The binder covered a patch of the 8-oxo-dGTP diphosphatase from Verrucomicrobiales formed by strands, adjoining loops and part of a helix. This surface offered exposed backbone groups, nonpolar side chains and positive charges. All structures and outcomes described here were computed, and none was tested by experiment.

Target sequence: MRVVCAVILYQGRVLACQRAVGKPEGGKWEFPGGKVEEGESDQVALAREIEEELAMSVSPGSMVKSVVHGEIELWAYRSCWDGVEMELREHQDAKWIIPTQGDMLDWAPADVAIWKKVRRTCFPTA

Starting binder, a 63-residue minibinder: SRRERILRKLRNLLEFYREEAEILRREIATTDDEEARKYRQSEVESAEYRARRALELIEELER

Predicted structure:
């Protein structure tokens, strides 16, 4: 099953979202996203899921990392938020994090490897 | 104002795509597979184009 997630960057921070308690891995932190539907590209799926879950408009970027976890193949993409709207529609919480904050989050299992790659590559050396 | 919001969005996009091009160039430097390098090079070119476009629009709005 192909799943996409967004590494949403804004003003030197990245968005982490907390899964709702009634979902698998509830209470764990993730990069927001969802399943790619039949006939849908990764970029279209990403934009659709982010708008549905967060009411956000994001501009697409390059692939950061893919991770196989169980039956899921998770593809993470850099994404740029336009800074206009954000509303939590499915997640119980969200945080704009810097690297040290992200190191302290209880990430969902598949998202741990994605966070490590994001920490290394998506925060350019000043 | 609406103008300042548009400028902020464009400056965010400019920085985002410049950083993306830099990240991709570093990945190309360590990529042995020719098809993967070609794909990543096309991504660099797209990011550079998008960065240039954002800068052009900023300059038009600030004149």
């Amino acid at each position: 099953m192909r799943v996409v997630c967004a590494v949403i960057l804004y003003q030197g921070r990245v968005l982490a979202c907390q899964r709702a308690v009634g979902k698998p891995e509830g209470g764990k932190w993730e990069f927001p996203g969802g399943k790619v539907e039949e006939g849908e590209s990764d970029q279209v799926a990403l934009a659709r899921e982010i708008e549905e879950e967060l009411a956000m408009s994001v501009s697409p970027g390059s692939m950061v990392k893919s991770v196989v976890h169980g039956e899921i193949e998770l593809w993470a993409y850099r994404s740029c938020w336009d800074g206009v709207e954000m509303e939590l529609r499915e997640h119980q919480d969200a945080k704009w994090i810097i690297p040290t904050q992200g190191d302290m989050l209880d990430w969902a299992p598949a998202d741990v490897a994605i966070w490590k790659k994001v920490r290394r590559t998506c925060f350019p050396t000043a | 104002s609406r103008r300042e919001r548009i400028l902020r969005k464009l400056r965010n996009l400019l920085e985002f795509y410049r950083e993306e091009a830099e990240i991709l160039r570093r990945e190309i430097a360590t990529t042995d597979d020719e098809e993967a390098r070609k794909y990543r090079q096309s991504e660099v070119e797209s990011a550079e184009y998008r960065a240039r476009r954002a800068l052009e629009l900023i300059e038009e709005l600030e004149r």

The binder's first helix lay across the patch. Its F16 sat among target L9, G61 and R78 to C80, while its E19 and E20 paired with target R78 and its E27 with target K117. Each variant was compared with the baseline, the best design up to that point. Mutations always refer to the binder.

## Variant 1: L13E

The L13E variant was predicted to bind more strongly than the starting design. In the first helix, leucine had rested against target C80, whereas glutamate hydrogen-bonded to target S59. Binder F16 also gained a backbone hydrogen bond to target R78. A polar partner for the serine apparently outweighed the lost nonpolar contact, and L13E entered the baseline.

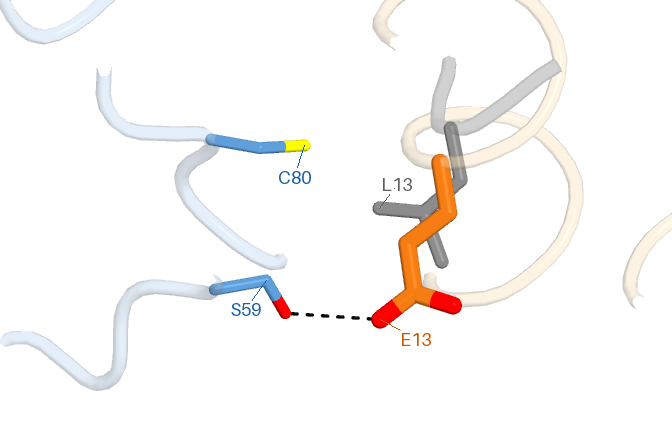
L13E near target S59 and C80, with the old side chain gray, the new one orange and target residues blue. Dashes in these pictures mark polar contacts in a single prediction; some don't hold up in repeat predictions, and the text doesn't count them.

## Variant 2: F16L/Y17R/E43M/R50Q

F16L/Y17R/E43M/R50Q was highly unfavorable for predicted binding, leaving no reliable model of the complex. It removed the broadly packed F16 ring and the hydrogen bond from binder Y17 to the backbone of target P60. Binder E43 and R50, in the second helix, had only grazed the target. The aromatic losses were the likelier cause, though neither was isolated here.

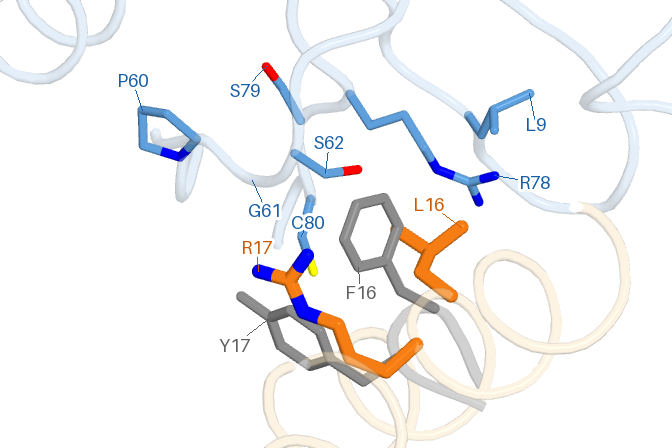
F16L and Y17R beside target L9, P60 to S62 and R78 to C80.

## Variant 3: E20D

As a result of E20D, predicted affinity was gained. Aspartate, one methylene shorter, kept the salt bridge to target R78 and the hydrogen bonds to both the side chain and backbone of target S62. Packing against target G61 and R78 lapsed, as did the backbone bond from binder F16. However, binder Y17 now packed against target P60, and binder E43 engaged target S62 and the M63 backbone. The shorter acid may have let both helices settle closer. E20D was carried forward.

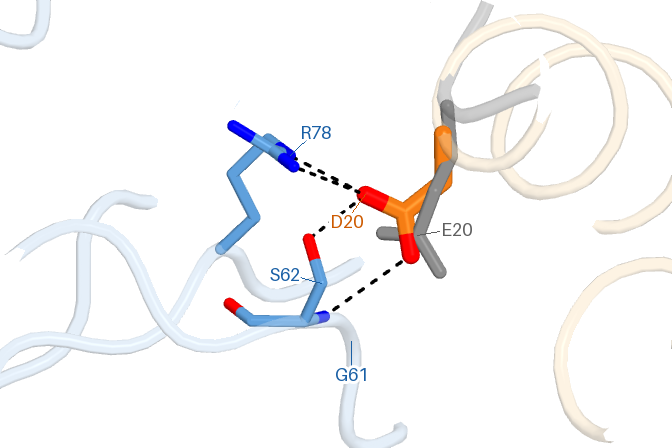
E20D with target G61, S62 and R78.

## Variant 4: I23L

Modelled binding of the I23L variant was weaker than that of the baseline. Isoleucine had fitted against target R78, T121 and C122, where a strand meets the helix. Leucine missed C122, and binder R26 lost its hydrogen bond to the target T121 backbone. Since the two side chains are isomers, the position of the branch seemed to matter.

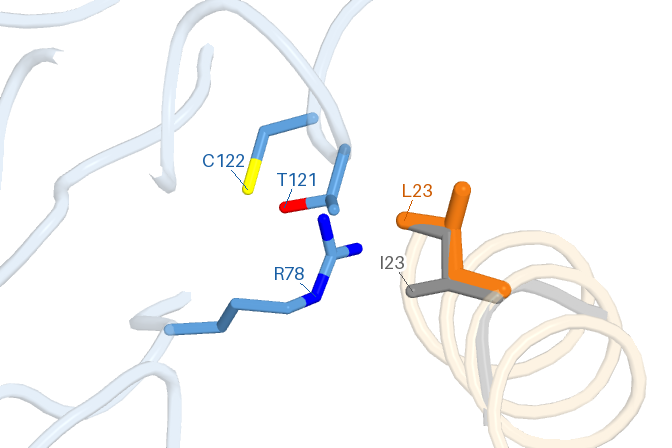
I23L with target R78, T121 and C122.

## Variant 5: R8E/D20H/L24Y/R26T

R8E/D20H/L24Y/R26T was very unfavorable in the prediction, which found no convincing bound arrangement. Binder R8 had made no lasting contact, but D20 and L24 had both met target S62, and R26 had bonded to the target T121 backbone. Histidine could not supply the negative charge that paired with target R78, and tyrosine added bulk nearby. Either could have contributed.

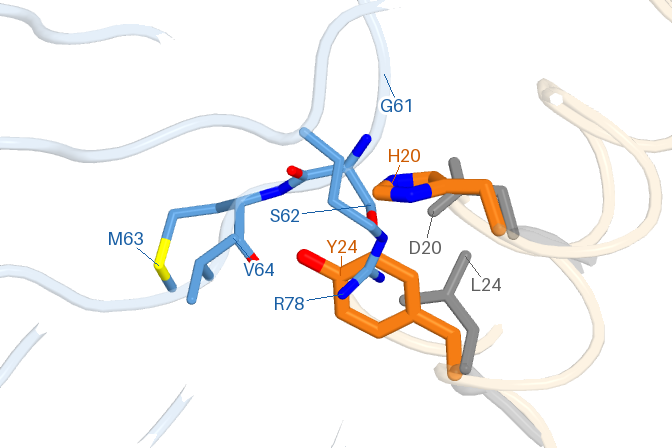
D20H and L24Y, laid onto the earlier design's pose, near target G61 to V64 and R78.

## Variant 6: E13M/F16W/Y17W/Y39Q

With E13M/F16W/Y17W/Y39Q, computed affinity was lost. Methionine traded the bond to target S59 for packing on target C80. Binder W16 kept contact with target R78 to C80 and bonded to the L9 backbone, but no longer packed on L9 or G61. Binder W17 left target P60 for G61 and C80, and Q39 gave up the tyrosine's contact with target M63. The larger rings could thus be accommodated, although their individual effects remained unknown.

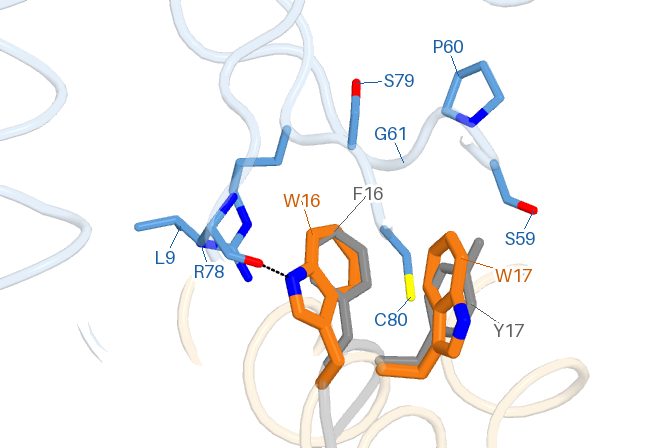
F16W and Y17W among target L9, S59 to G61 and R78 to C80.

## Variant 7: D20P/I23V/E27N/E43A

The D20P/I23V/E27N/E43A variant was predicted to bind far more weakly, and could not be placed on the target with confidence. Three acids disappeared together, the partners of target R78, K117 and the M63 backbone. Valine also shortened the side chain facing target T121 and C122, and proline may have distorted the first helix. No single mutation could be blamed.

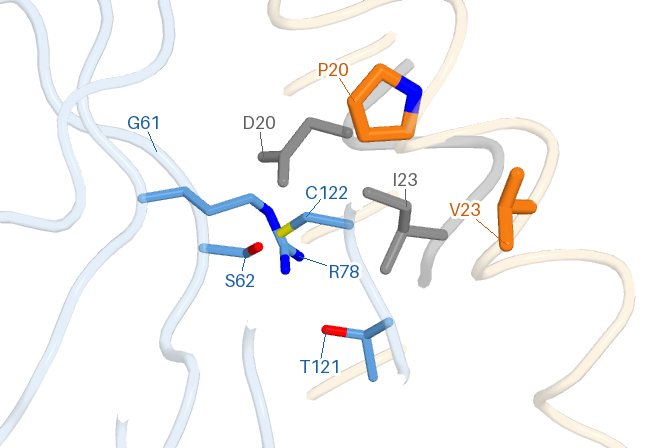
D20P and I23V, laid onto the earlier design's pose, near target S62, R78, T121 and C122.

## Variant 8: Y17F

Y17F was neutral for predicted binding. Without its hydroxyl, the ring lost the hydrogen bond to the target P60 backbone and only brushed target S59 to G61. Binder I23 also slipped off target C122. Meanwhile binder R50 switched from packing on target P60 to bonding with its backbone, which perhaps compensated. The baseline kept tyrosine.

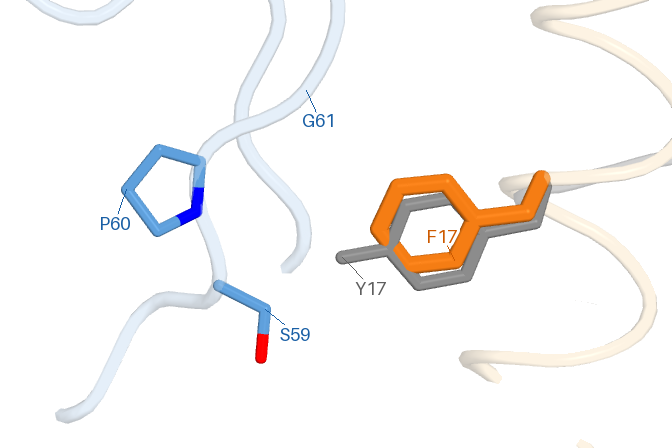
Y17F beside target S59, P60 and G61.

## Variant 9: R25K

Through R25K, predicted affinity was neither gained nor lost. Neither side chain at this first-helix position made a lasting contact with the target, and the positive charge was conserved. The mutation was not adopted at this stage.

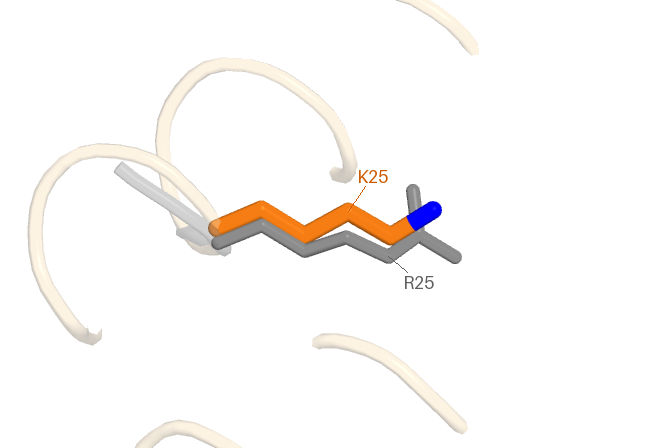
R25K, with no target residue close enough to be drawn.

## Variant 10: L24Y

The L24Y variant had much weaker computed binding than the baseline. Tyrosine preserved the leucine's packing on target S62 and added hydrogen bonds to the target S62 and M63 backbone, while binder F16 regained its bond to target R78. Yet binder Y17, I23 and R26 lost contacts with target P60, C122 and T121, respectively. The bulky ring probably shifted the helix, at a cost the new bonds did not repay.

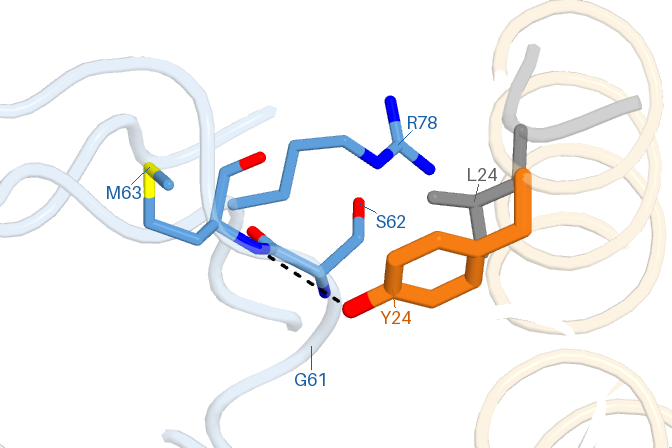
L24Y with target G61, S62, M63 and R78.

## Variant 11: D20S

D20S was strongly unfavorable for modelled binding. Serine made a hydrogen bond to target R78, but the salt bridge and all of the aspartate's contacts with target S62 vanished. Binder Y17, I23 and R26 also lost contacts. A lone hydroxyl apparently could not link two target strands as a carboxylate did.

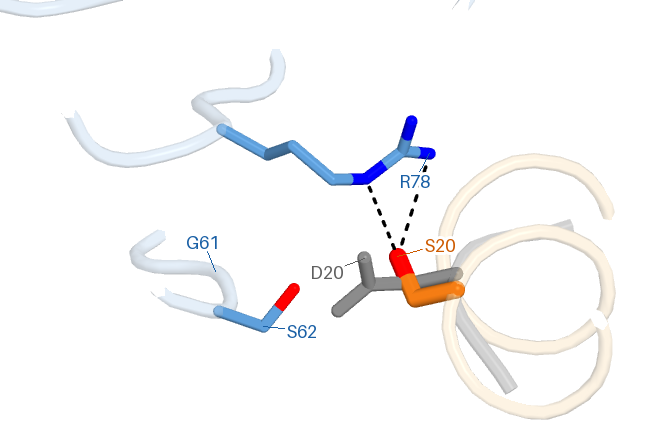
D20S with target G61, S62 and R78.

## Variant 12: F16Q

As a result of F16Q, predicted affinity fell sharply, and no dependable complex emerged. Phenylalanine had covered target L9, G61, R78, S79 and C80 with a flat nonpolar face, which a flexible, polar glutamine was ill suited to replace. That one mutation had this effect suggested that the ring anchored the interface.

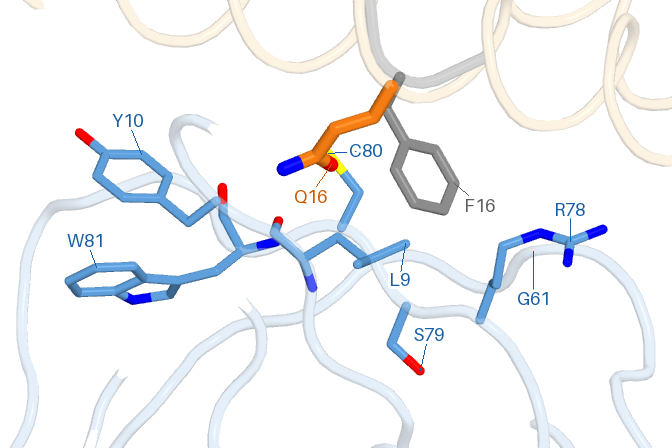
F16Q, laid onto the earlier design's pose, near target L9, G61 and R78 to C80.

## Variant 13: R40A

Predicted binding of the R40A variant was weaker than that of the baseline. From the second helix, arginine had hydrogen-bonded to the target M63 backbone while lying near the like charge of target K117. Alanine did neither, and binder E43 also let go of target S62 and M63. Relief from repulsion, and new backbone bonds from binder Y39 and R50, seemingly fell short of covering these losses.

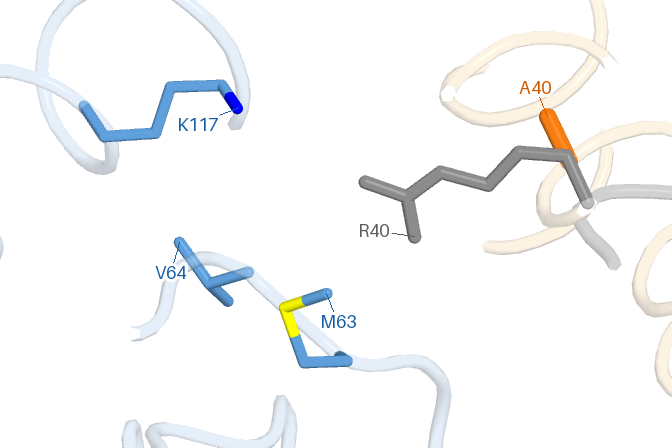
R40A near target M63, V64 and K117.

## Variant 14: E43L

E43L was markedly unfavorable for computed binding. Glutamate had packed on target S62 and hydrogen-bonded to the M63 backbone, but leucine found no stable contact. Binder R40 and R50 lost their hold on target M63 and P60, although N12 and D20 gained some packing. The exposed backbone here seemed to need a polar partner.

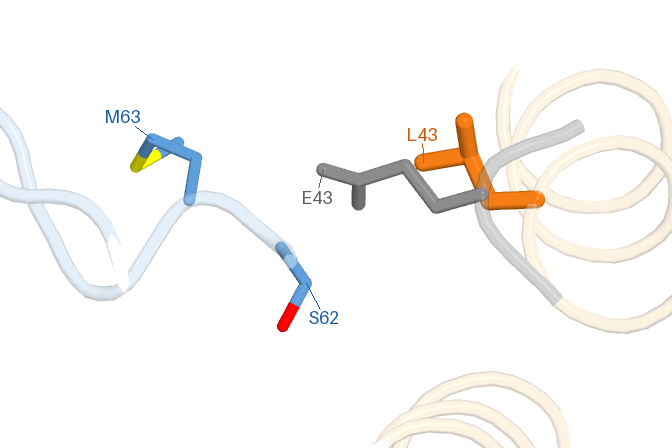
E43L beside target S62 and M63.

## Variant 15: E43P

With E43P, much of the predicted affinity was lost. Like leucine, proline made no lasting contact, and binder R40 and R50 disengaged in the same way. Proline can disturb a helix, but the shared pattern pointed to the missing carboxylate as the common cause.

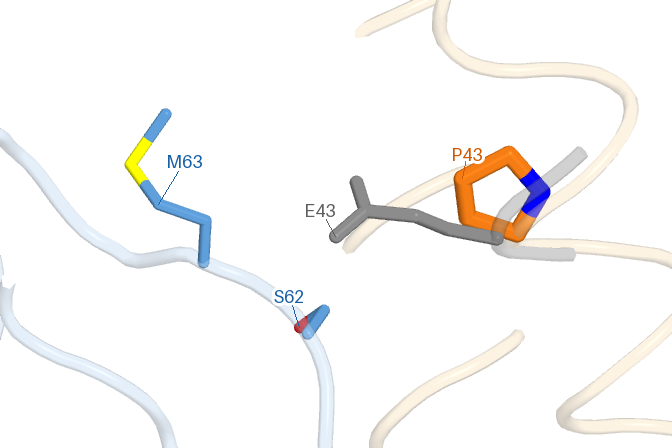
E43P beside target S62 and M63.

## Variant 16: E19L/L24V/R25K/Q41R

The E19L/L24V/R25K/Q41R variant was predicted to bind more strongly than the baseline. Binder E19, by now only grazing target C122, became a leucine lightly touching target L9 and C122. Valine at position 24 lay more loosely against target S62 than leucine had, and positions 25 and 41 stayed out of contact.

Elsewhere, binder N12 packed on target Y10 and bonded to the W81 backbone. Binder R40 moved away from target K117, while R26 lost its bond to target T121. These adjustments may explain the gain, but no mutation could be credited individually, and R25K alone had been neutral. All four were carried forward.

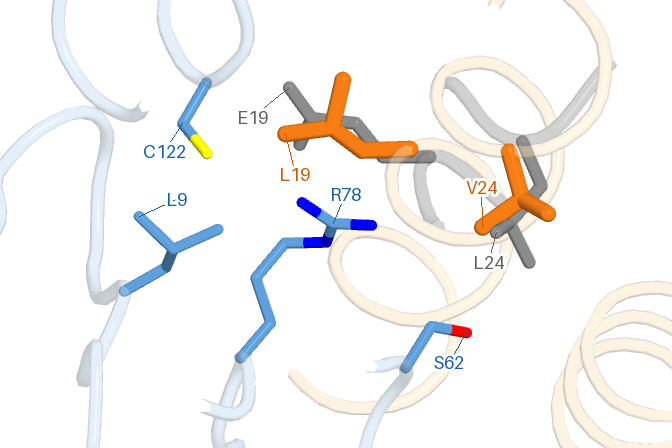
L24V and E19L near target L9, S62, R78 and C122.

## Variant 17: Y39L

Y39L was neutral for expected binding. In this baseline the second-helix tyrosine had no persistent target contact, and leucine made none either. Binder N12 lost its bond to the target W81 backbone without evident cost, which suggested that this bond was dispensable. The tyrosine was retained.

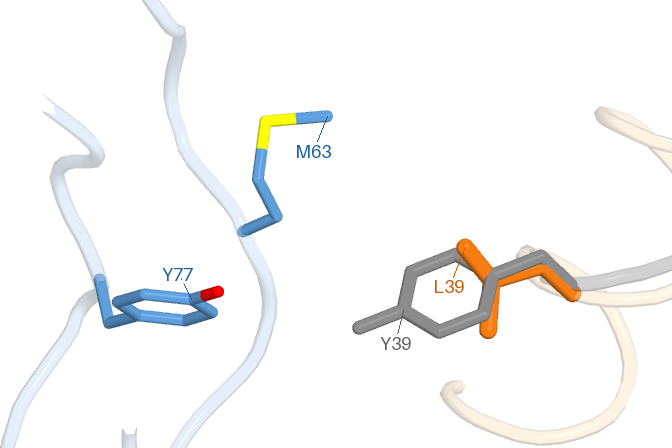
Y39L near target M63 and Y77.

## The final design and the target's preferences

The best design was variant 16, which carried L13E/E19L/E20D/L24V/R25K/Q41R relative to the start. Its interface was modelled with confidence, and its predicted binding was far stronger than that of the starting design.

Final binder: SRRERILRKLRNELEFYRLDAEIVKREIATTDDEEARKYRRSEVESAEYRARRALELIEELER

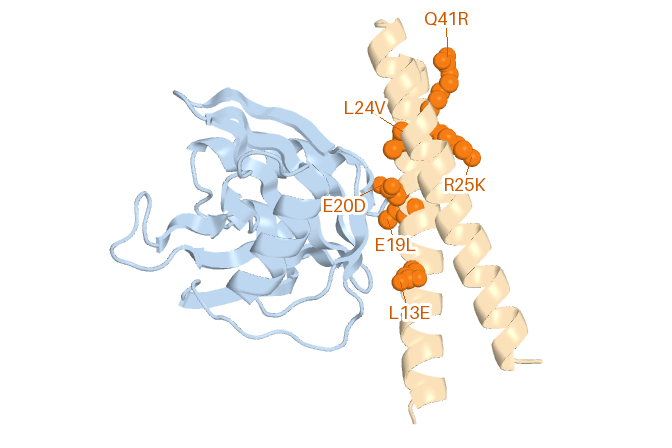
The final complex, with the target pale blue, the binder pale orange and side chains that differ from the start as orange spheres.

The predictions favored an aromatic anchor flanked by well-placed polar groups. On the binder's first helix, this meant phenylalanine at position 16 over target L9, G61 and R78 to C80, aspartate at 20 linking target S62 and R78, and isoleucine at 23 against target T121 and C122. Glutamate was preferred to leucine at 13, although its bond to target S59 was not among the final contacts. Tyrosine and phenylalanine both served at 17. Binder E27 paired with target K117 but was never varied alone. On the second helix, the predictions favored R40 and especially E43 as partners for the target M63 backbone, while positions 25 and 39 tolerated the substitutions tried.

The changes to avoid, by the same predictions, were a polar replacement for the ring at 16, loss of the acid at 20 or 43, leucine at 23, truncation at 40, and a bulky ring at 24, even one that brought new hydrogen bonds.